Client: The target is a NYN domain-containing protein from Brassica, possibly just one domain of it: MDPIGISRTLKDLGSKKSVTSVCVMLDTDDIPIPEPNEIQEKVRIHLRQEGYHGMVSTKAFYSDKNQFSDKQAEEYCNYGMKPILLRGDRGSRIRMMLVDMVFWVEARSNEPVYVLVISKDENLEKDAMFSTVRQLLGEHRDFHLTVAQPDTILGFPS

The starting design is a 70-residue minibinder: SKEKLNRIKEALKELFKAYVKEQAAEIGLEDPEDQAFLAEMLKALDEAEDVAGLKKVVYRARKYMEARSQ

Here is the predicted structure of the unmutated complex.
């Protein structure tokens, strides 16, 4: 086990540019399901503007109330993006998104990682378990997480 | 460190236990075979010693529930 020795100071000195793996977690609650080519291009532009480089893995979480069609799911898979159905109330779906996040982070060695969560849910960052997992991962390893509105990243019409 | 990793693993177990319980109620996993499967999965979560073990249990449980919901 690599020691928890990637210090905050080392992270501050250039961790964004040293990031080797990026996970994009798209929460599709309350938005139209985006076309995967738009996600790929617009997320790439955003990540580049923010100084993040590395392999990008994209997951799209949806619910029973905003289901992907078979064609949409196939198109996402063709772009290497993973559609993931989550059931239950909003709190349960947030908990499962957090489980997937931790699995993704822990599957990487101790290299710096970045998670971009795209969600319309203004209360996501205030969720107690979301905050707890974010804190634990940040104390455990070189981990960066931001939450962005879909309008900011994908440019939905107002 | 190992202590912080263990806290993450315990948080994961509690998150997934809550998820499994809620999903089972939603899709109606009530017969004895379903209950035996769920008990086995909850026991496997408690016995898992690393994140890879937890991931295997999560994958098995999700596949079972997907099959039962069809």
């Amino acid at each position: 086990m690599d020691p928890i020795g990637i210090s905050r100071t080392l992270k501050d000195l250039g961790s964004k540019k040293s990031v080797t793996s990026v996970c994009v977690m798209l929460d599709t609650d309350d938005i139209p399901i985006p076309e995967p080519n738009e996600i790929q291009e617009k997320v790439r532009i955003h990540l580049r503007q923010e100084g993040y480089h590395g392999m990008v893995s994209t997951k799209a979480f949806y619910s029973d109330k905003n289901q992907f069609s078979d064609k949409q799911a196939e198109e996402y898979c063709n772009y290497g993006m993973k559609p993931i159905l989550l059931r239950g109330d909003r709190g349960s779906r947030i908990r499962m998104m957090l489980v997937d996040m931790v699995f993704w982070v822990e599957a990487r060695s101790n290299e710096p990682v970045y998670v971009l969560v795209i969600s319309k849910d203004e209360n996501l960052e205030k969720d107690a378990m979301f905050s707890t997992v974010r804190q634990l991962l940040g104390e455990h390893r070189d981990f960066h997480l931001t939450v962005a509105q879909p309008d900011t990243i994908l440019g939905f019409p107002s | 460190s190992k202590e912080k990793l263990n806290r993450i693993k315990e948080a994961l177990k509690e998150l997934f236990k809550a998820y499994v319980k809620e999903q089972a109620a939603e899709i109606g996993l009530e017969d004895p075979e379903d209950q035996a499967f769920l008990a086995e999965m909850l026991k496997a979560l408690d016995e898992a010693e690393d994140v890879a073990g937890l991931k295997k249990v999560v994958y098995r449980a999700r596949k079972y529930m997907e099959a039962r919901s069809q």

Consultant: Every structure and binding effect discussed here is predicted, not measured.

Client: What happens with L5I, Y19K and V51I in the binder?

Consultant: That mutant is a much poorer predicted binder than the start. In the binder's first helix, L5 lies against target H140 and Y19 against target M96, while V51 in the third helix meets target F103 and E106. The mutant has no reliable placement, so its contacts are unknown. Lysine may be unwelcome beside oily M96, but three simultaneous changes leave the cause open.

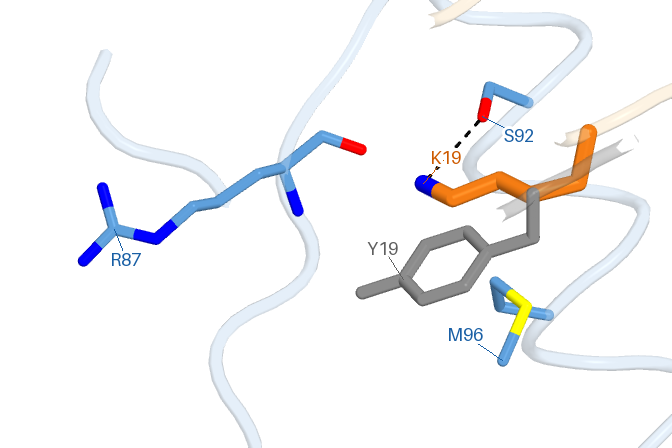
Y19K near target R87, S92 and M96, with the old side chain gray, the new one orange and target residues blue. Only one of the repeated predictions is pictured each time, with dashes for its possible hydrogen bonds; only those that persist from model to model count as bonds in the text.

Client: What about Y19L alone?

Consultant: It comes out behind the start in the prediction. Leucine keeps tyrosine's contact with target M96 and adds S92 and R95, but the binder shifts, and its R7 loses a salt bridge to target E139. Local gains apparently fail to repay losses farther along the helix.

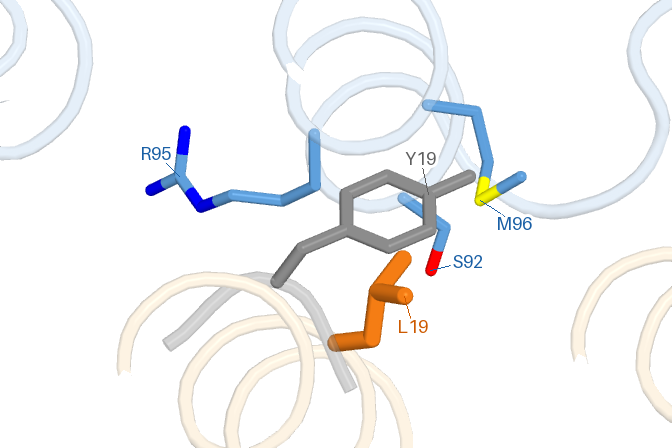
Y19L with target S92, R95 and M96, the old binder overlaid on the new pose.

Client: And Y59R, in the third helix?

Consultant: The calculation favors it, and it becomes the running best. Neither tyrosine nor arginine makes a lasting target contact here, so the contacts don't explain the gain.

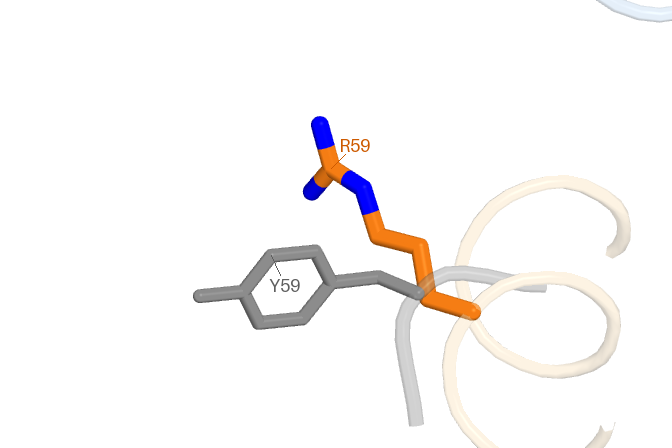
Y59R, with no target residue near enough to draw.

Client: With R59 in place, how does Y19L fare?

Consultant: It falls far behind the running best in the prediction. Y19 rests against target S92 and M96, whereas the leucine mutant finds no dependable pose. Leucine has now lost in both backgrounds, suggesting that a purely oily side chain suits this partly polar patch badly.

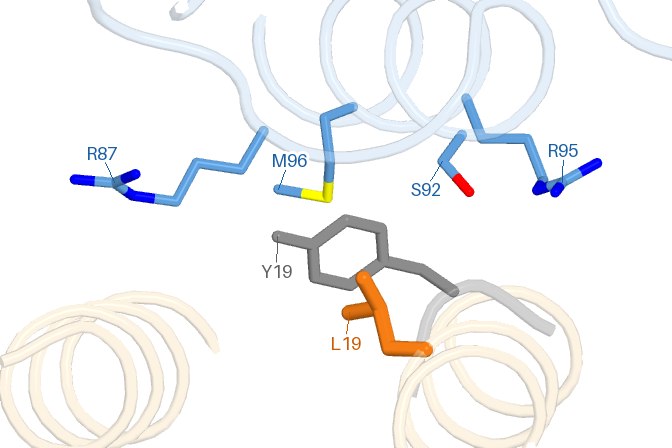
Y19L overlaid on the earlier pose, with target R87, S92, R95 and M96.

Client: What do L5F, R7V and E22V do together?

Consultant: They are strongly disfavored by the calculation, which cannot place the binder with confidence. L5 has no steady contact in the running best, but R7 pairs with target E139, and E22 pairs with target R95 and hydrogen bonds to S92. Valines can make none of these bonds, a plausible cost even though E22V removes a like charge near target D89.

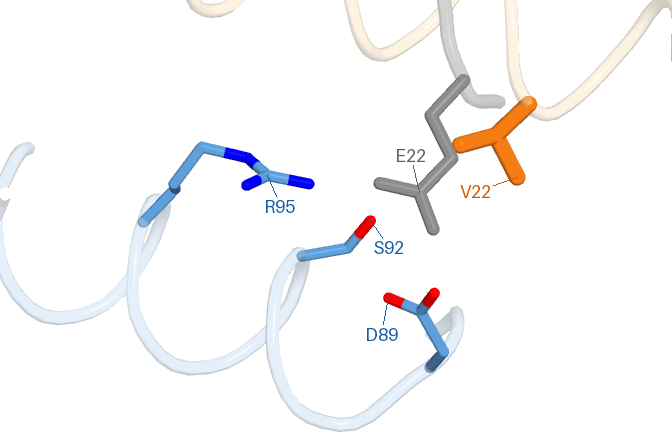
E22V overlaid on the earlier pose, with target D89, S92 and R95.

Client: How about L5V, F16W and Y19M?

Consultant: The result is a far poorer predicted binder, with no trustworthy pose. Beforehand, binder F16 only grazes target M96, and Y19 meets S92 and M96. Tryptophan adds bulk and methionine removes a polar group, but neither effect can be separated from the other or from L5V.

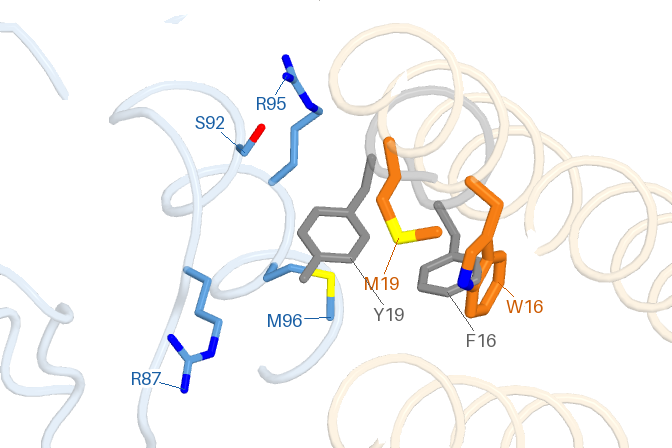
Y19M and F16W overlaid on the earlier pose, with target R87, S92, R95 and M96.

Client: And R7L with L12F?

Consultant: This pair comes out far behind in the prediction, and its placement is uncertain. Binder L12 nestles among target V99, V102 and F103, where a rigid ring may not fit. Leucine at 7 might preserve arginine's contact with target L136, but not its salt bridge to E139.

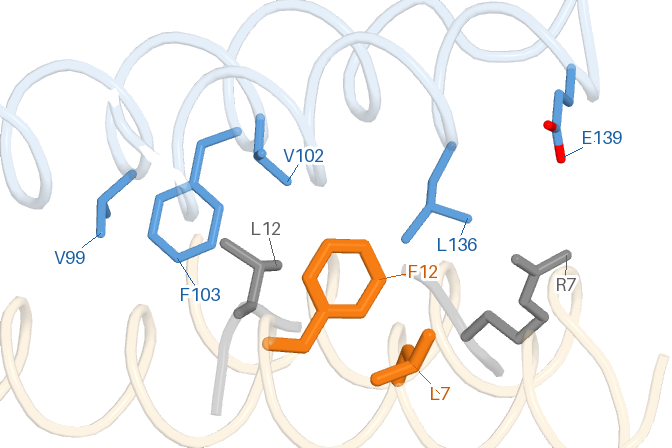
L12F and R7L with target V99, V102, F103, L136 and E139.

Client: What about Y19S with L54V?

Consultant: That mutant is a much better predicted binder and becomes the running best. S19 retains the contacts with target S92 and M96 and adds hydrogen bonds to S92, involving both side chains and backbone. In the third helix, V54 settles against target F103, which leucine only brushed. Binder Q23 and E26 also gain contacts with the target loop at R87 and G88. Smaller side chains may let the helices sit closer, though neither change can claim the credit alone.

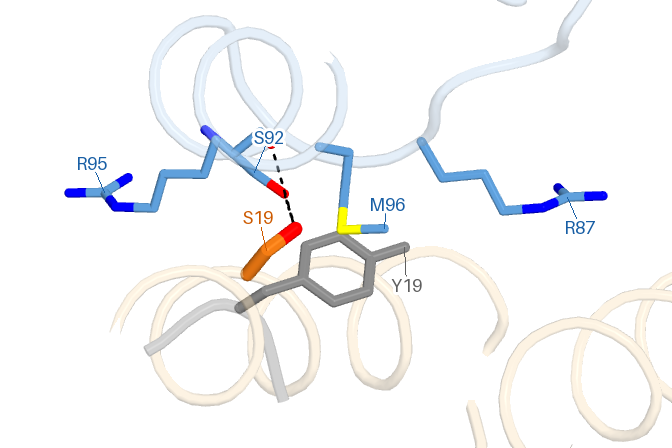
Y19S with target R87, S92, R95 and M96.

Client: Building on that, what do L12W and R62Y give?

Consultant: The calculation disfavors them heavily. Of leucine's target partners V99, V102 and F103, W12 keeps only V102. Y62 reaches target F103 but gives up arginine's salt bridge to D100. The binder shifts, and S19 loses hydrogen bonds to target S92, perhaps because tryptophan is too large for its site.

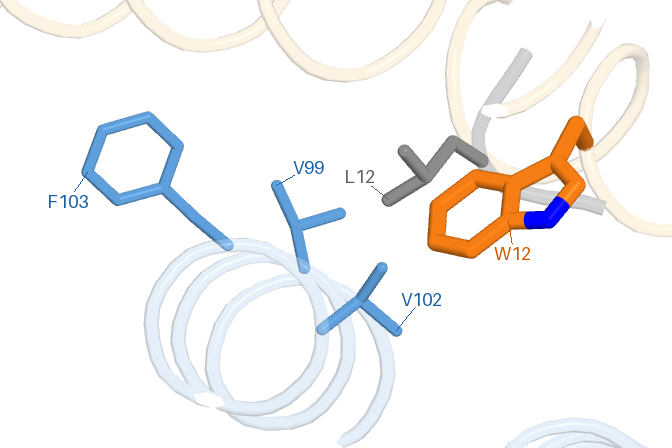
L12W with target V99, V102 and F103.

Client: And K4Q with S19E?

Consultant: This is a poorer predicted binder than the running best. Q4 preserves lysine's hydrogen bond to the target's E139 backbone and its contact with H140. E19 still touches target M96 but loses all of serine's bonds to S92. That looks like the greater loss, though the changes come together.

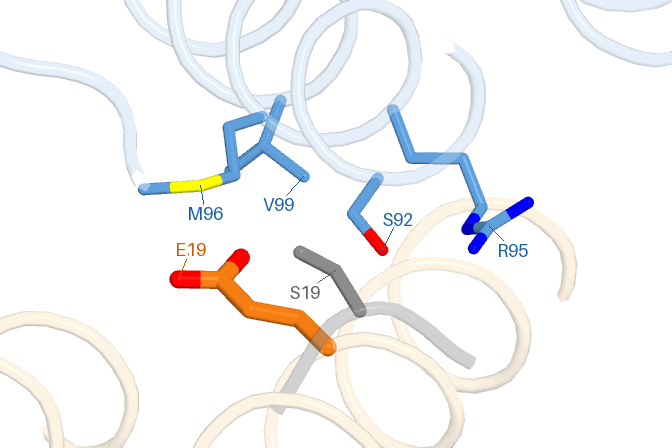
S19E with target S92, R95, M96 and V99.

Client: What happens with I8Y, A18E and K55F?

Consultant: The mutant comes out about level in the prediction, so the running best stays. Y8 extends isoleucine's contact with target H140 to L136 and L137. E18 adds a salt bridge to target R95, which alanine merely touched, and F55 spreads from target F103 to V102 and E106. Binder F16 gains target V99, V102 and F103, but L12 loses V99 and F103, so gains and losses may cancel.

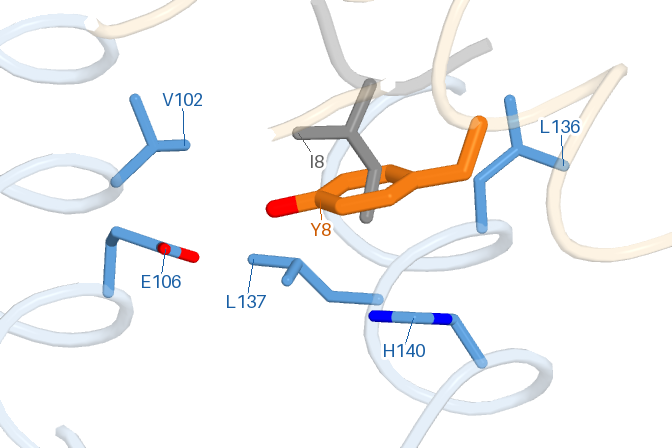
I8Y with target V102, E106, L136, L137 and H140.

Client: What does I8Y do by itself?

Consultant: The calculation shows no clear preference. Tyrosine again covers target L136, L137 and H140, and here hydrogen bonds to E106. However, the binder moves, L12 leaves target V99 and F103, and K4 loses its bond to the target's E139 backbone. The larger ring seems to trade one set of contacts for another.

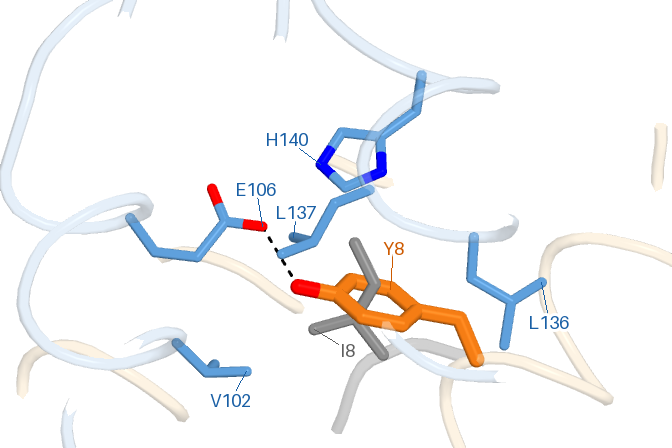
The single change I8Y with target V102, E106, L136, L137 and H140.

Client: How about L5V with R62I?

Consultant: The prediction puts it far behind, with no convincing pose. In the running best, L5 touches target H140 and R62 pairs with target D100. Valine has less reach and isoleucine has no charge, so either change could be responsible.

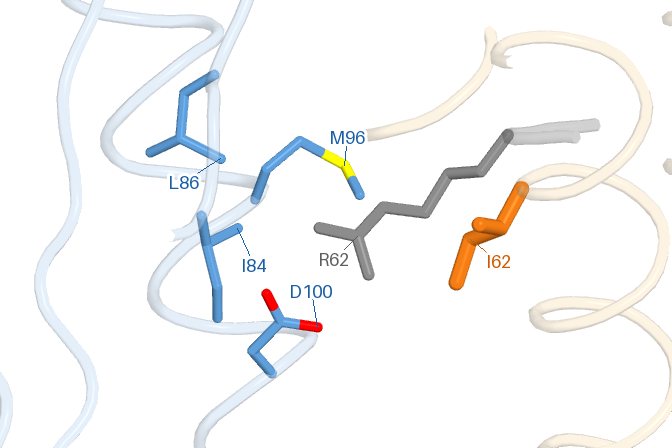
R62I overlaid on the earlier pose, with target I84, L86, M96 and D100.

Client: And E26P?

Consultant: It is a much poorer predicted binder. E26, though near the like charge of target D64, lies against target R87 and hydrogen bonds to the G88 backbone. Proline holds no lasting contact, and the binder shifts, costing even distant K4 its hold on target E139. Proline lacks a backbone NH, so it may also distort the first helix.

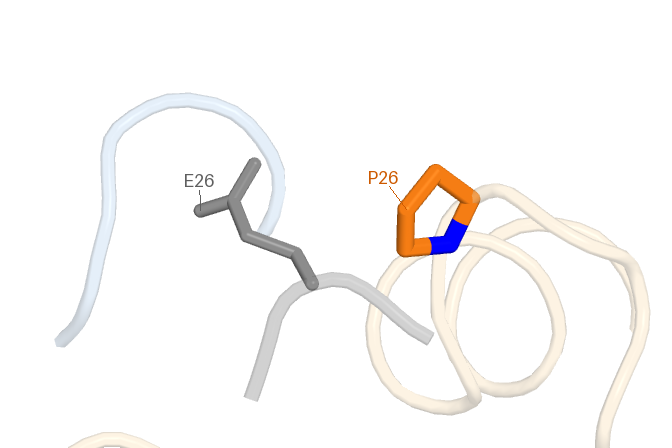
E26P with the old binder overlaid on the new pose and no target residue near enough to draw.

Client: What about I8Y, S19N and K55F?

Consultant: This mutant comes out ahead in the prediction and becomes the running best. Y8 again adds target L136 and L137 to H140, while F55 adds V102 and E106 to F103. Binder F16 moves onto target V99, V102 and F103 as L12 partly withdraws. N19 trades serine's bonds to target S92 for contact with V99. The earlier level mutant with Y8 and F55 had E18 and S19, so adding N19 or keeping A18 may tip the balance; the contacts don't settle which.

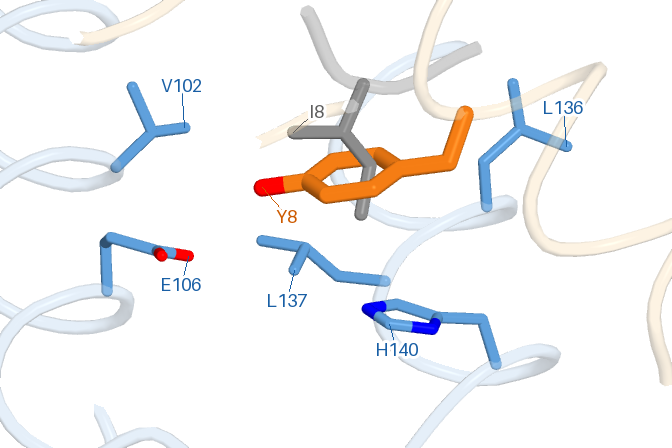
I8Y in this mutant, with target V102, E106, L136, L137 and H140.

Client: From there, how does F55Y fare?

Consultant: It is disfavored by the calculation. Both rings meet target V102, F103 and E106, and binder Y8 even gains a hydrogen bond to E106. The contacts don't account for the loss, though a hydroxyl may be costly to bury beside this largely oily patch.

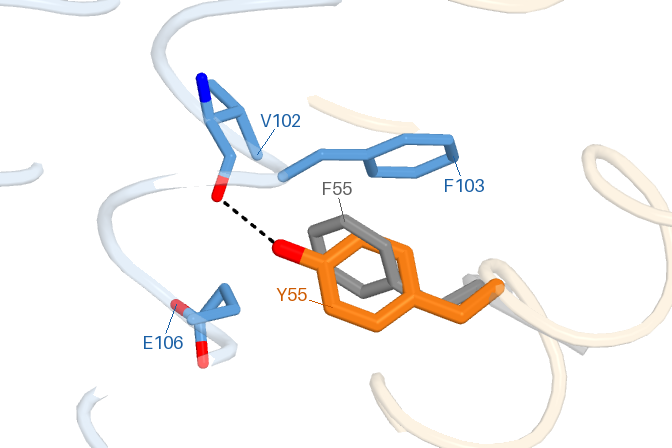
F55Y with target V102, F103 and E106.

Client: And Y8N, L15I and E26Y?

Consultant: Together they make a far poorer predicted binder. N8 hydrogen bonds to target Q135 and keeps L136 but loses L137 and H140. I15 retains target R95 and M129 but loses L98 and V99, while Y26 stays beside target R87 and G88. The binder shifts, breaking R7's salt bridge to target E139. Reduced hydrophobic coverage is a plausible cause.

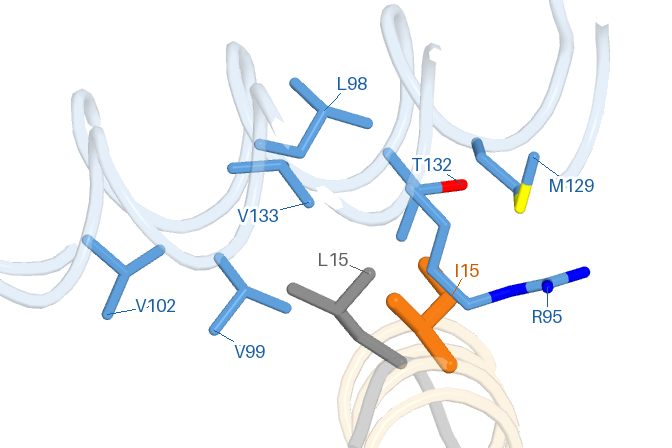
L15I with target R95, L98, V99, V102, M129, T132 and V133.

Client: What about Y8I, E14A and F55K?

Consultant: The mutant lands far behind in the prediction. I8 touches only target E106, abandoning L136, L137 and H140, and K55 keeps only F103. Position 14 just skims target M129 either way. The binder shifts, and L12 loses target V102. I8 and K55 served earlier designs, so the rings may matter more alongside N19, although E14A could contribute.

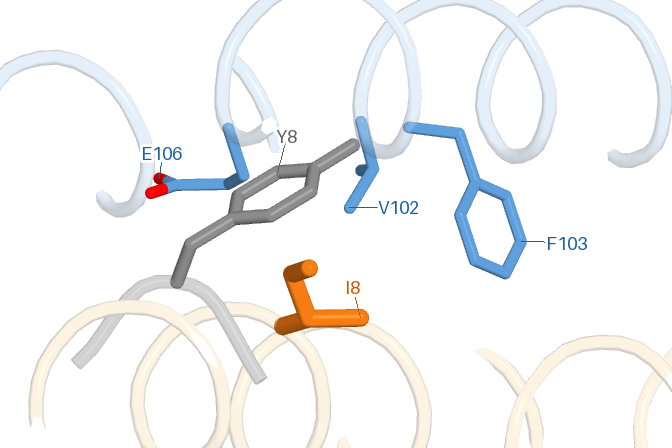
Y8I with target V102, F103 and E106, the old binder overlaid on the new pose.

Client: Which design is best overall?

Consultant: The one that differs from the start by I8Y, Y19N, L54V, K55F and Y59R. It is a much better predicted binder, with a confidently modelled interface: SKEKLNRYKEALKELFKANVKEQAAEIGLEDPEDQAFLAEMLKALDEAEDVAGVFKVVRRARKYMEARSQ

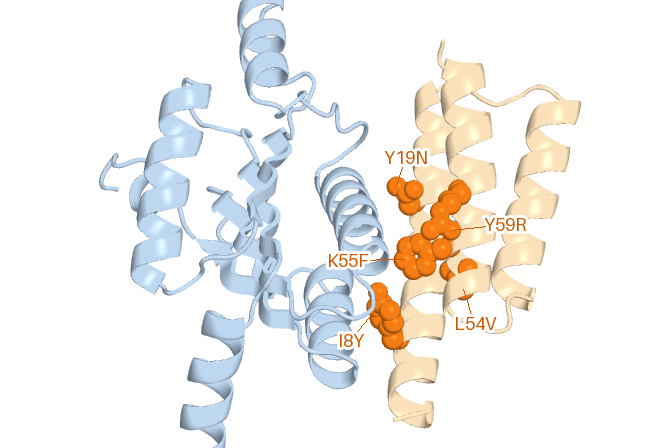
The final complex, target pale blue and binder pale orange, with side chains that differ from the start as orange spheres.

Client: So what does this target want from a binder?

Consultant: The predictions favor hydrophobic coverage of target L98, V99, V102 and F103, supplied by binder L12, L15, F16, F55 and V58. Phenylalanine beats tyrosine at 55. Y8 covers target L136, L137 and H140, though it brings no gain alone. Charged residues flank this core, with binder R7 pairing with target E139 and E22 with R95, while E26 meets the R87 and G88 loop. Arginine is preferred to tyrosine at 59 for unclear reasons, and the favored combinations put a small, uncharged polar residue at 19, serine or asparagine.

The calculation argues against leucine at 19, at least in place of tyrosine, and proline at 26. It also disfavors aromatic residues at 12 and removing the charges at 7, 22 or 62, though that evidence comes only from combined changes.